# Mutational analysis of a nanobody designed against a *Methanosphaera* STAS domain protein

The target was a STAS domain-containing protein from *Methanosphaera*, and the sequence used may represent a single domain of it.

Target sequence: MVKELEVVNIIPRILSIGEIAKELFKEINKISDNEIILNFKGVEYMCVSFAQEYGHQKKLSKKKITETNISKENENLLNLSKNLYIY

The site comprised a helical stretch at Val8 to Ile10, a loop from Ile11 to Ile17, and a helix presenting Glu19, Ile20, Glu23 and Glu27. The binder was a nanobody (VHH) that approached it with the CDR2 and CDR3 loops.

Starting nanobody sequence: QVQLQESGGGLVQAGGSLRLSCAASEHTDSIKKVGWFRQAPGKEREFVAAIYSINGSTYYADSVKGRFTISRDNAKRTQYLQMSSLKPEDTAVYYCAASSSYLNPRRPEYFDYWGQGTQVTVSS

This is the structural model for those sequences.
């Protein structure tokens, strides 16, 4: 089954530290659905440390995670950050 | 253990203003967000407003946007809810809350500490 979540209903609109990404995935991992759509509508800012931890948590997750309504700038940040995380 | 105590509730005419205060028994670095919830008779506790400690981001229920303002004074270990343009529908017991988590500022189960509540009654 697929579940869509608006991230601003789960975490802050300003994604300013990596710990927020860890907490997001703790909530995602409680959900029984195997495919999760994360809707980024309403996110105002994403910092590098959040993006790096997000990429790390996404790799560790057993769920299929798809992002929607993400700005080009934040999408680029997520893509660059997943390639830079080595630990 | 953080203890929260609300004050400032009371009776006010529609269109009026009140400021609620919430005092904390101690500072703790583990508190990530503080907020206000309210419960009218026969209804579930509903989200009103929250503020995050790390960046001061605020969140409001749609029903109170533009009328209510949450703020904090770290020196006094106190947070405030300024309520303006009050309506009879705002009548409820208002609860102060605090949490060690960044998650779900709108859901009461993600708040660890609660005050006893203060009654706000808005007459028409």
């Amino acid at each position: 089954m697929v579940k869509e979540l608006e991230v601003v209903n789960i975490i802050p609109r300003i994604l300013s530290i990596g710990e927020i990404a860890k907490e997001l995935f703790k909530e995602i991992n409680k959900i029984s659905d195997n495919e999760i759509i994360l809707n980024f509508k309403g996110v105002e800012y994403m910092c590098v440390s959040f993006a790096q931890e997000y990429g790390h948590q996404k790799k560790l997750s057993k769920k299929k995670i798809t992002e929607t309504n993400i700005s080009k700038e934040n999408e680029n940040l997520l893509n660059l950050s997943k390639n830079l995380y080595i630990y | 253990q953080v203890q929260l105590q609300e004050s400032g509730g009371g009776l006010v005419q529609a269109g009026g203003s009140l400021r609620l205060s919430c005092a904390a028994s101690e500072h703790t670095d583990s508190i990530k967000k503080v907020g206000w919830f309210r419960q009218a008779p026969g209804k579930e506790r509903e989200f009103v407003a929250a503020i995050y400690s790390i960046n001061g981001s605020t969140y409001y229920a749609d029903s109170v946007k533009g009328r209510f303002t949450i703020s904090r004074d770290n020196a006094k270990r106190t947070q405030y809810l300024q309520m303006s343009s009050l309506k009879p529908e705002d009548t409820a017991v208002y609860y102060c809350a605090a949490s060690s988590s960044y998650l779900n500022p709108r859901r009461p189960e993600y708040f660890d500490y609660w005050g006893q509540g203060t009654q706000v009654t808005v007459s028409s």

Residues are numbered sequentially along each chain rather than by an antibody scheme. All structures were models, and all effects on binding were computed from them rather than measured. Each variant was made from the running best and compared with it.

## The target helix and the loop before it

Mutation of serine 101 to asparagine, in CDR3, increased predicted affinity. The serine had hydrogen-bonded to target Glu23, whereas the asparagine only grazed it, and binder Tyr59 also lost its packing and hydrogen bond with target Arg13. These losses did not explain the improvement. Asn101 was carried forward.

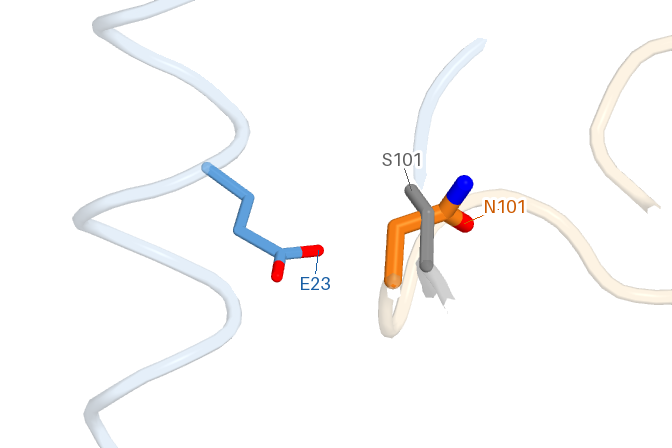
Serine 101 to asparagine beside target Glu23, with the old side chain in gray, the new one in orange and the target in blue. In every panel, a dashed line is a polar contact in that particular model; a bond that most other predictions lack is treated as absent in the text.

Changing tyrosine 59 to arginine, in CDR2, gave a variant that ranked lower. In the running best, the tyrosine lay against target Pro12 and Ile14 and hydrogen-bonded to the Ile14 backbone. The variant could not be placed reliably on the target. A flexible, charged side chain may have been a poor substitute for a ring on this nonpolar patch.

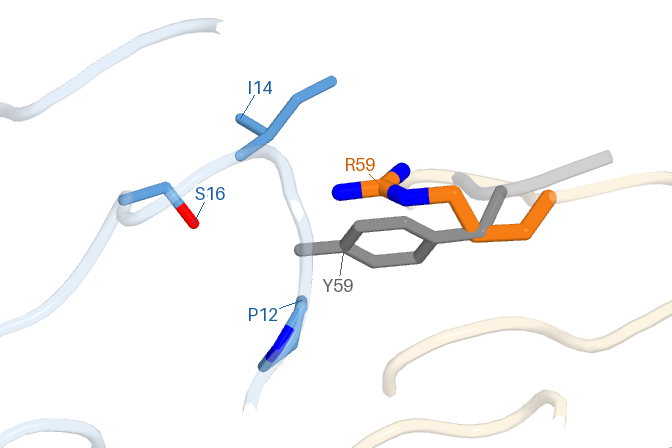
Tyrosine 59 to arginine, shown with target Pro12, Ile14 and Ser16.

The CDR3 variant leucine 103 to methionine came out far behind in the prediction. The leucine had rested against target Ile10, Glu23 and Glu27, with its backbone hydrogen-bonded to Glu23, and no dependable binding geometry emerged for its replacement. Because methionine is also hydrophobic, the result suggested a need for the shorter, branched shape of leucine.

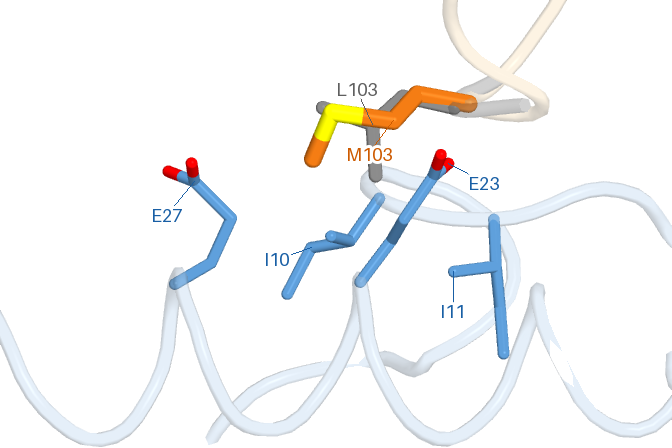
Leucine 103 to methionine among target Ile10, Ile11, Glu23 and Glu27.

Mutation of leucine 103 to glutamate made predicted binding much weaker. The modelled complex was again uncertain. A carboxylate in the leucine's place would sit between nonpolar Ile10 and acidic Glu23 and Glu27 of the target, probably adding charge repulsion to the loss of fit. Leu103 was retained.

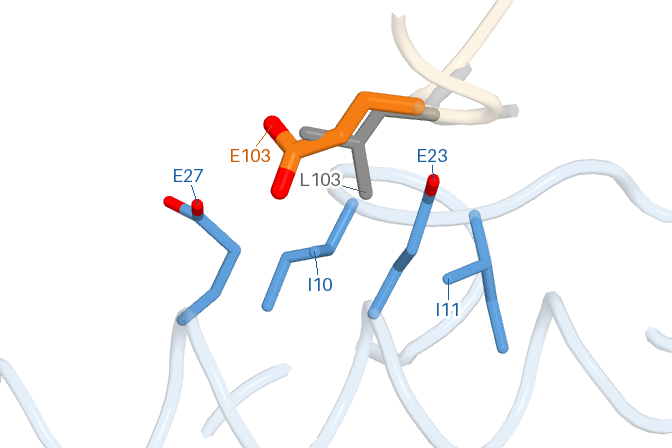
Leucine 103 to glutamate, overlaid on the earlier design's pose, with target Ile10, Ile11, Glu23 and Glu27.

## CDR3 around target Asn9 and Ile10

Changing asparagine 104 to threonine produced a far better predicted binder. Both residues packed against target Asn9, Ile10 and Ile11 and made a main-chain hydrogen bond with the Ile10 backbone. Threonine gave up the asparagine's hydrogen bonds to the backbone of Val8 and Asn9, while binder Tyr59 regained contact with target Arg13. The contacts alone did not account for so large a gain, but a β-branched residue favors an extended backbone and may have steadied the pairing with Ile10. Thr104 joined Asn101 in the running best.

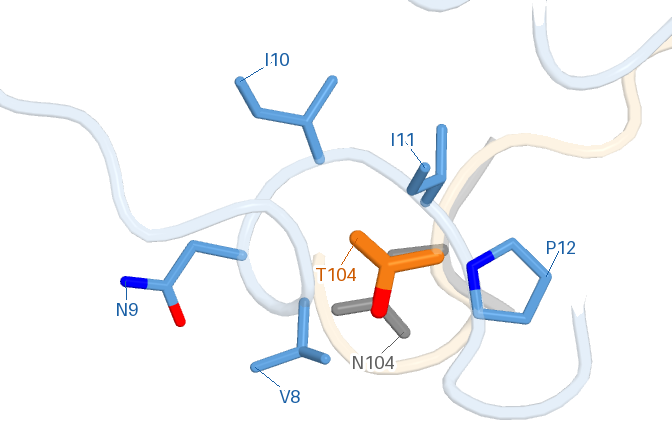
Asparagine 104 to threonine alongside target Val8 to Pro12.

Predicted affinity decreased on mutation of arginine 107 to serine. The arginine had donated a hydrogen bond to the backbone of target Asn9, a residue that the serine scarcely reached. The shorter side chain presumably could not span the gap, and Arg107 was kept.

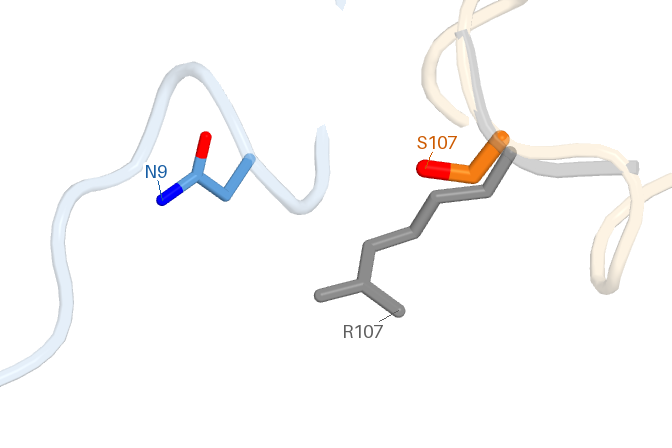
Arginine 107 to serine near target Asn9.

The variant tyrosine 110 to glycine ranked far lower. The ring had packed against target Ile10, whereas glycine made no persistent contact, and binder Leu103 lost its packing with target Glu23. Removing the side chain probably both uncovered a hydrophobic surface and loosened CDR3.

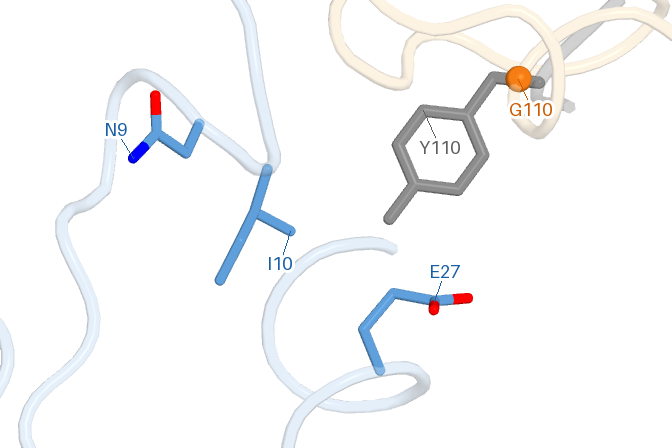
Tyrosine 110 to glycine, shown with target Asn9, Ile10 and Glu27.

## The surfaces around target Ile17 and Pro12

Mutation of tyrosine 102 to tryptophan, in CDR3, left predicted binding about the same. Either ring lay against target Ile17, Glu19, Ile20 and Glu23, and the hydrogen bond from the binder backbone to Glu23 persisted. Binder Thr104 gained a hydrogen bond to the target Val8 backbone without evident benefit. The surface appeared to accept a larger aromatic group without rewarding it, and Tyr102 stayed.

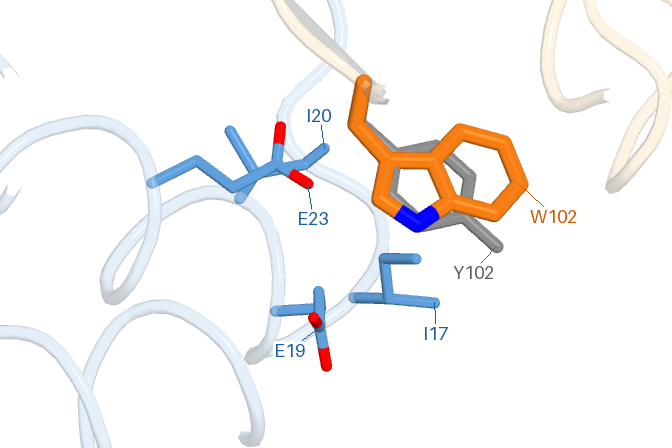
Tyrosine 102 to tryptophan with target Ile17, Glu19, Ile20 and Glu23.

In CDR2, the variant isoleucine 54 to histidine came out ahead in the prediction. Histidine preserved the isoleucine's packing against target Ile17 and added a hydrogen bond to Ser16, while binder Tyr110 gained packing with target Glu27. An imidazole offers both a flat face and polar nitrogens, which plausibly suited a loop where a hydroxyl adjoined a hydrophobic side chain. His54 was carried forward with Asn101 and Thr104.

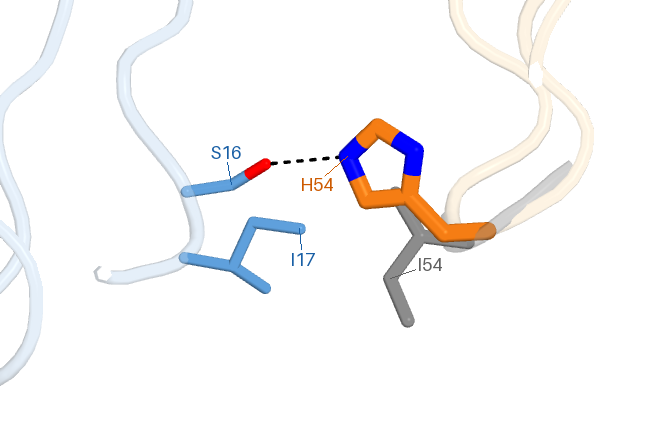
Isoleucine 54 to histidine beside target Ser16 and Ile17.

Changing tyrosine 52 to tryptophan, also in CDR2, sharply decreased predicted affinity. Tryptophan still met target Pro12, as the tyrosine had, but other contacts were lost. Binder His54 no longer packed against target Ile17, binder Asn55 lost a hydrogen bond to target Ser16, and binder Thr104 lost its packing with target Asn9. The bulkier ring may have displaced its neighbors and shifted the seating of the nanobody.

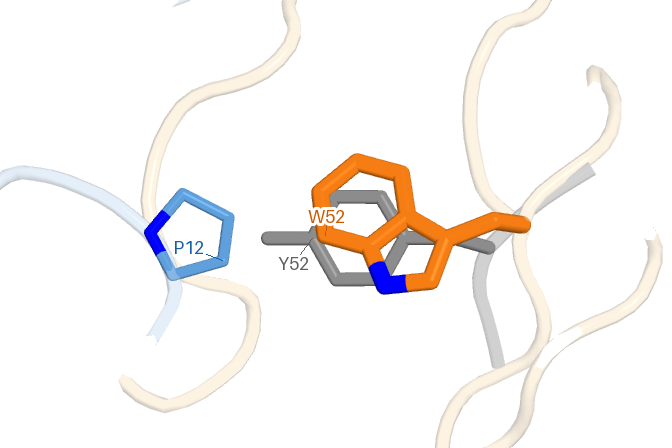
Tyrosine 52 to tryptophan next to target Pro12.

Mutation of tyrosine 102 to aspartate yielded a much poorer predicted binder. The tyrosine had covered target Ile17, Glu19, Ile20 and Glu23, but the variant settled into no trustworthy arrangement. Aspartate would offer little surface to the isoleucines and bring negative charge close to the glutamates, and both effects probably contributed.

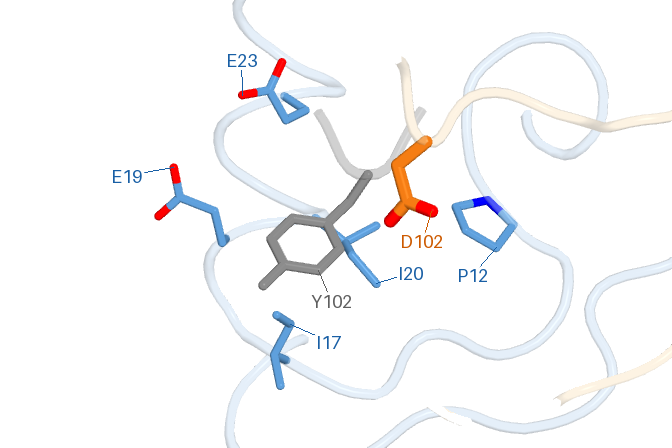
Tyrosine 102 to aspartate with target Pro12, Ile17, Glu19, Ile20 and Glu23.

## Positions behind the contact surface

The CDR1 variant valine 34 to threonine ranked about level with the running best. Neither residue made lasting contact with the target, so exchanging a methyl group for a hydroxyl apparently mattered little to the interface. The mutation was not adopted.

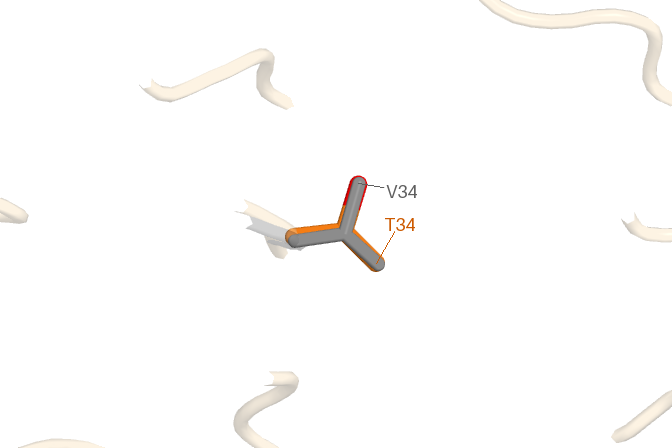
Valine 34 to threonine, with no target residue near enough to be drawn.

Predicted affinity was essentially unchanged by mutation of serine 99 to alanine, in CDR3. Neither side chain engaged the target consistently, and the hydroxyl seemed dispensable. Ser99 remained in the running best.

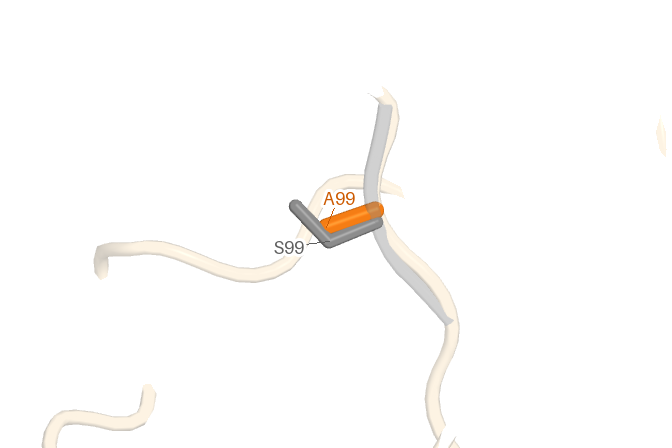
Serine 99 to alanine, with no target residue within drawing range.

## The acidic helix face and the target loop

Changing tyrosine 110 to arginine weakened predicted binding. By this stage the tyrosine packed against target Ile10 and Glu27 and hydrogen-bonded to Glu27. Arginine replaced these contacts with a salt bridge to Glu27. Together with the glycine variant, this suggested that the packing of the ring was worth more than a complementary charge.

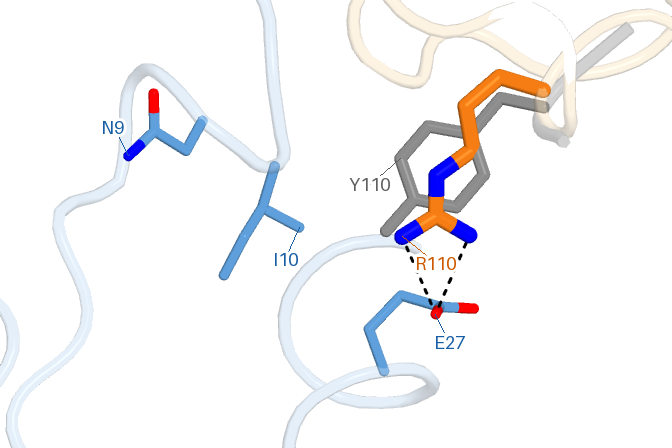
Tyrosine 110 to arginine, shown with target Asn9, Ile10 and Glu27.

The variant tyrosine 102 to methionine came out behind in the prediction. Methionine kept the contacts with target Ile17, Glu19, Ile20 and Glu23, including the backbone hydrogen bond. Binder Lys32 gained a salt bridge with target Glu19, but binder Tyr110 lost its packing and hydrogen bond with target Glu27. Considered alongside tryptophan and aspartate, the result pointed to a preference for a broad aromatic ring, which may also have helped position the rest of CDR3.

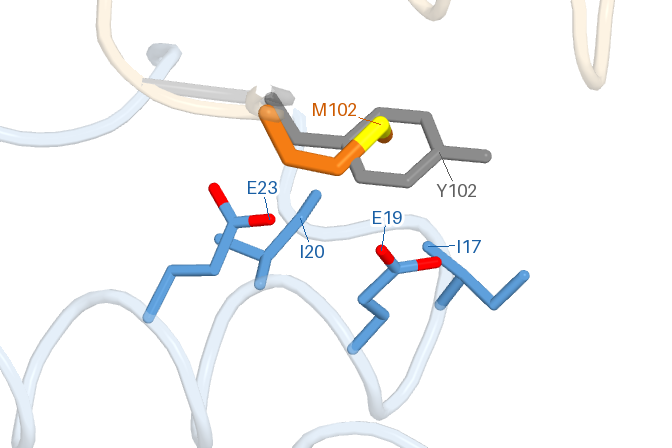
Tyrosine 102 to methionine among target Ile17, Glu19, Ile20 and Glu23.

Mutation of tyrosine 59 to aspartate gave a poorer predicted binder. The tyrosine had lain against target Pro12 and Arg13 and hydrogen-bonded to the Ile14 backbone. Aspartate held no stable contact, even with the oppositely charged Arg13, and binder Tyr110 lost its packing with target Glu27. Since arginine had also ranked lower, the position probably depended on the tyrosine's shape and hydroxyl more than on charge.

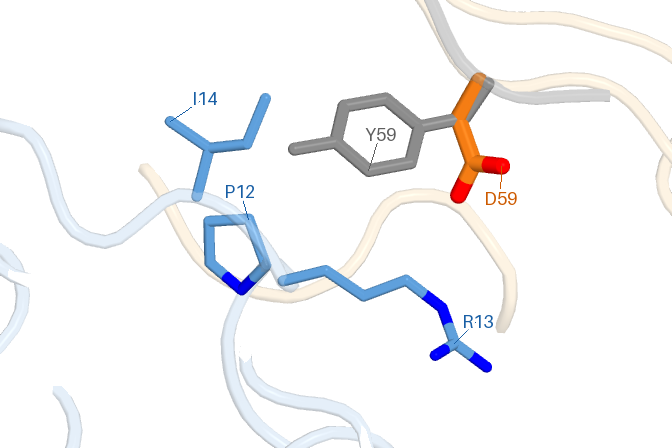
Tyrosine 59 to aspartate beside target Pro12, Arg13 and Ile14.

## The interface as a whole

The best design overall combined serine 101 to asparagine, asparagine 104 to threonine and isoleucine 54 to histidine. It ranked far higher than the starting nanobody, and its interface was predicted with confidence.

Final nanobody sequence: QVQLQESGGGLVQAGGSLRLSCAASEHTDSIKKVGWFRQAPGKEREFVAAIYSHNGSTYYADSVKGRFTISRDNAKRTQYLQMSSLKPEDTAVYYCAASSNYLTPRRPEYFDYWGQGTQVTVSS

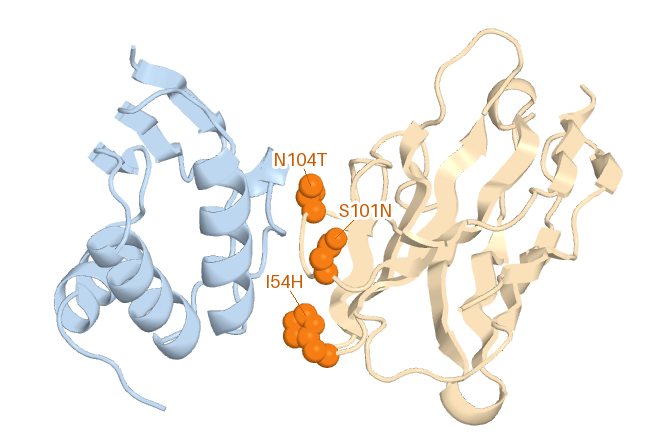
The final complex, with the target in pale blue, the binder in pale orange and the side chains that differ from the start as orange spheres.

In CDR3, the predictions favored an aromatic residue at position 102, either tyrosine or tryptophan, over target Ile17 and Ile20. They also favored leucine at 103 against target Glu23 and Glu27, and tyrosine at 110 bridging target Ile10 and Glu27. Threonine at 104, paired with the target backbone at Ile10, gave the largest gain, and a long hydrogen-bond donor at 107 reached the backbone of target Asn9. Asparagine was preferred to serine at 101 for reasons that remained unclear.

In CDR2, they favored tyrosines at 52 and 59 against target Pro12, and histidine at 54 to combine packing on target Ile17 with a hydrogen bond to Ser16, which binder Asn55 also engaged.

The predictions disfavored acidic residues at 102 and 103 facing the target's glutamates, charged replacements for the tyrosines at 59 and 110, methionine at 102 or 103, shortened side chains at 107 or 110, and added bulk at 52. Although the site carried charges, well-fitted packing and hydrogen bonds served better in these models than the charged side chains that were tried in their place.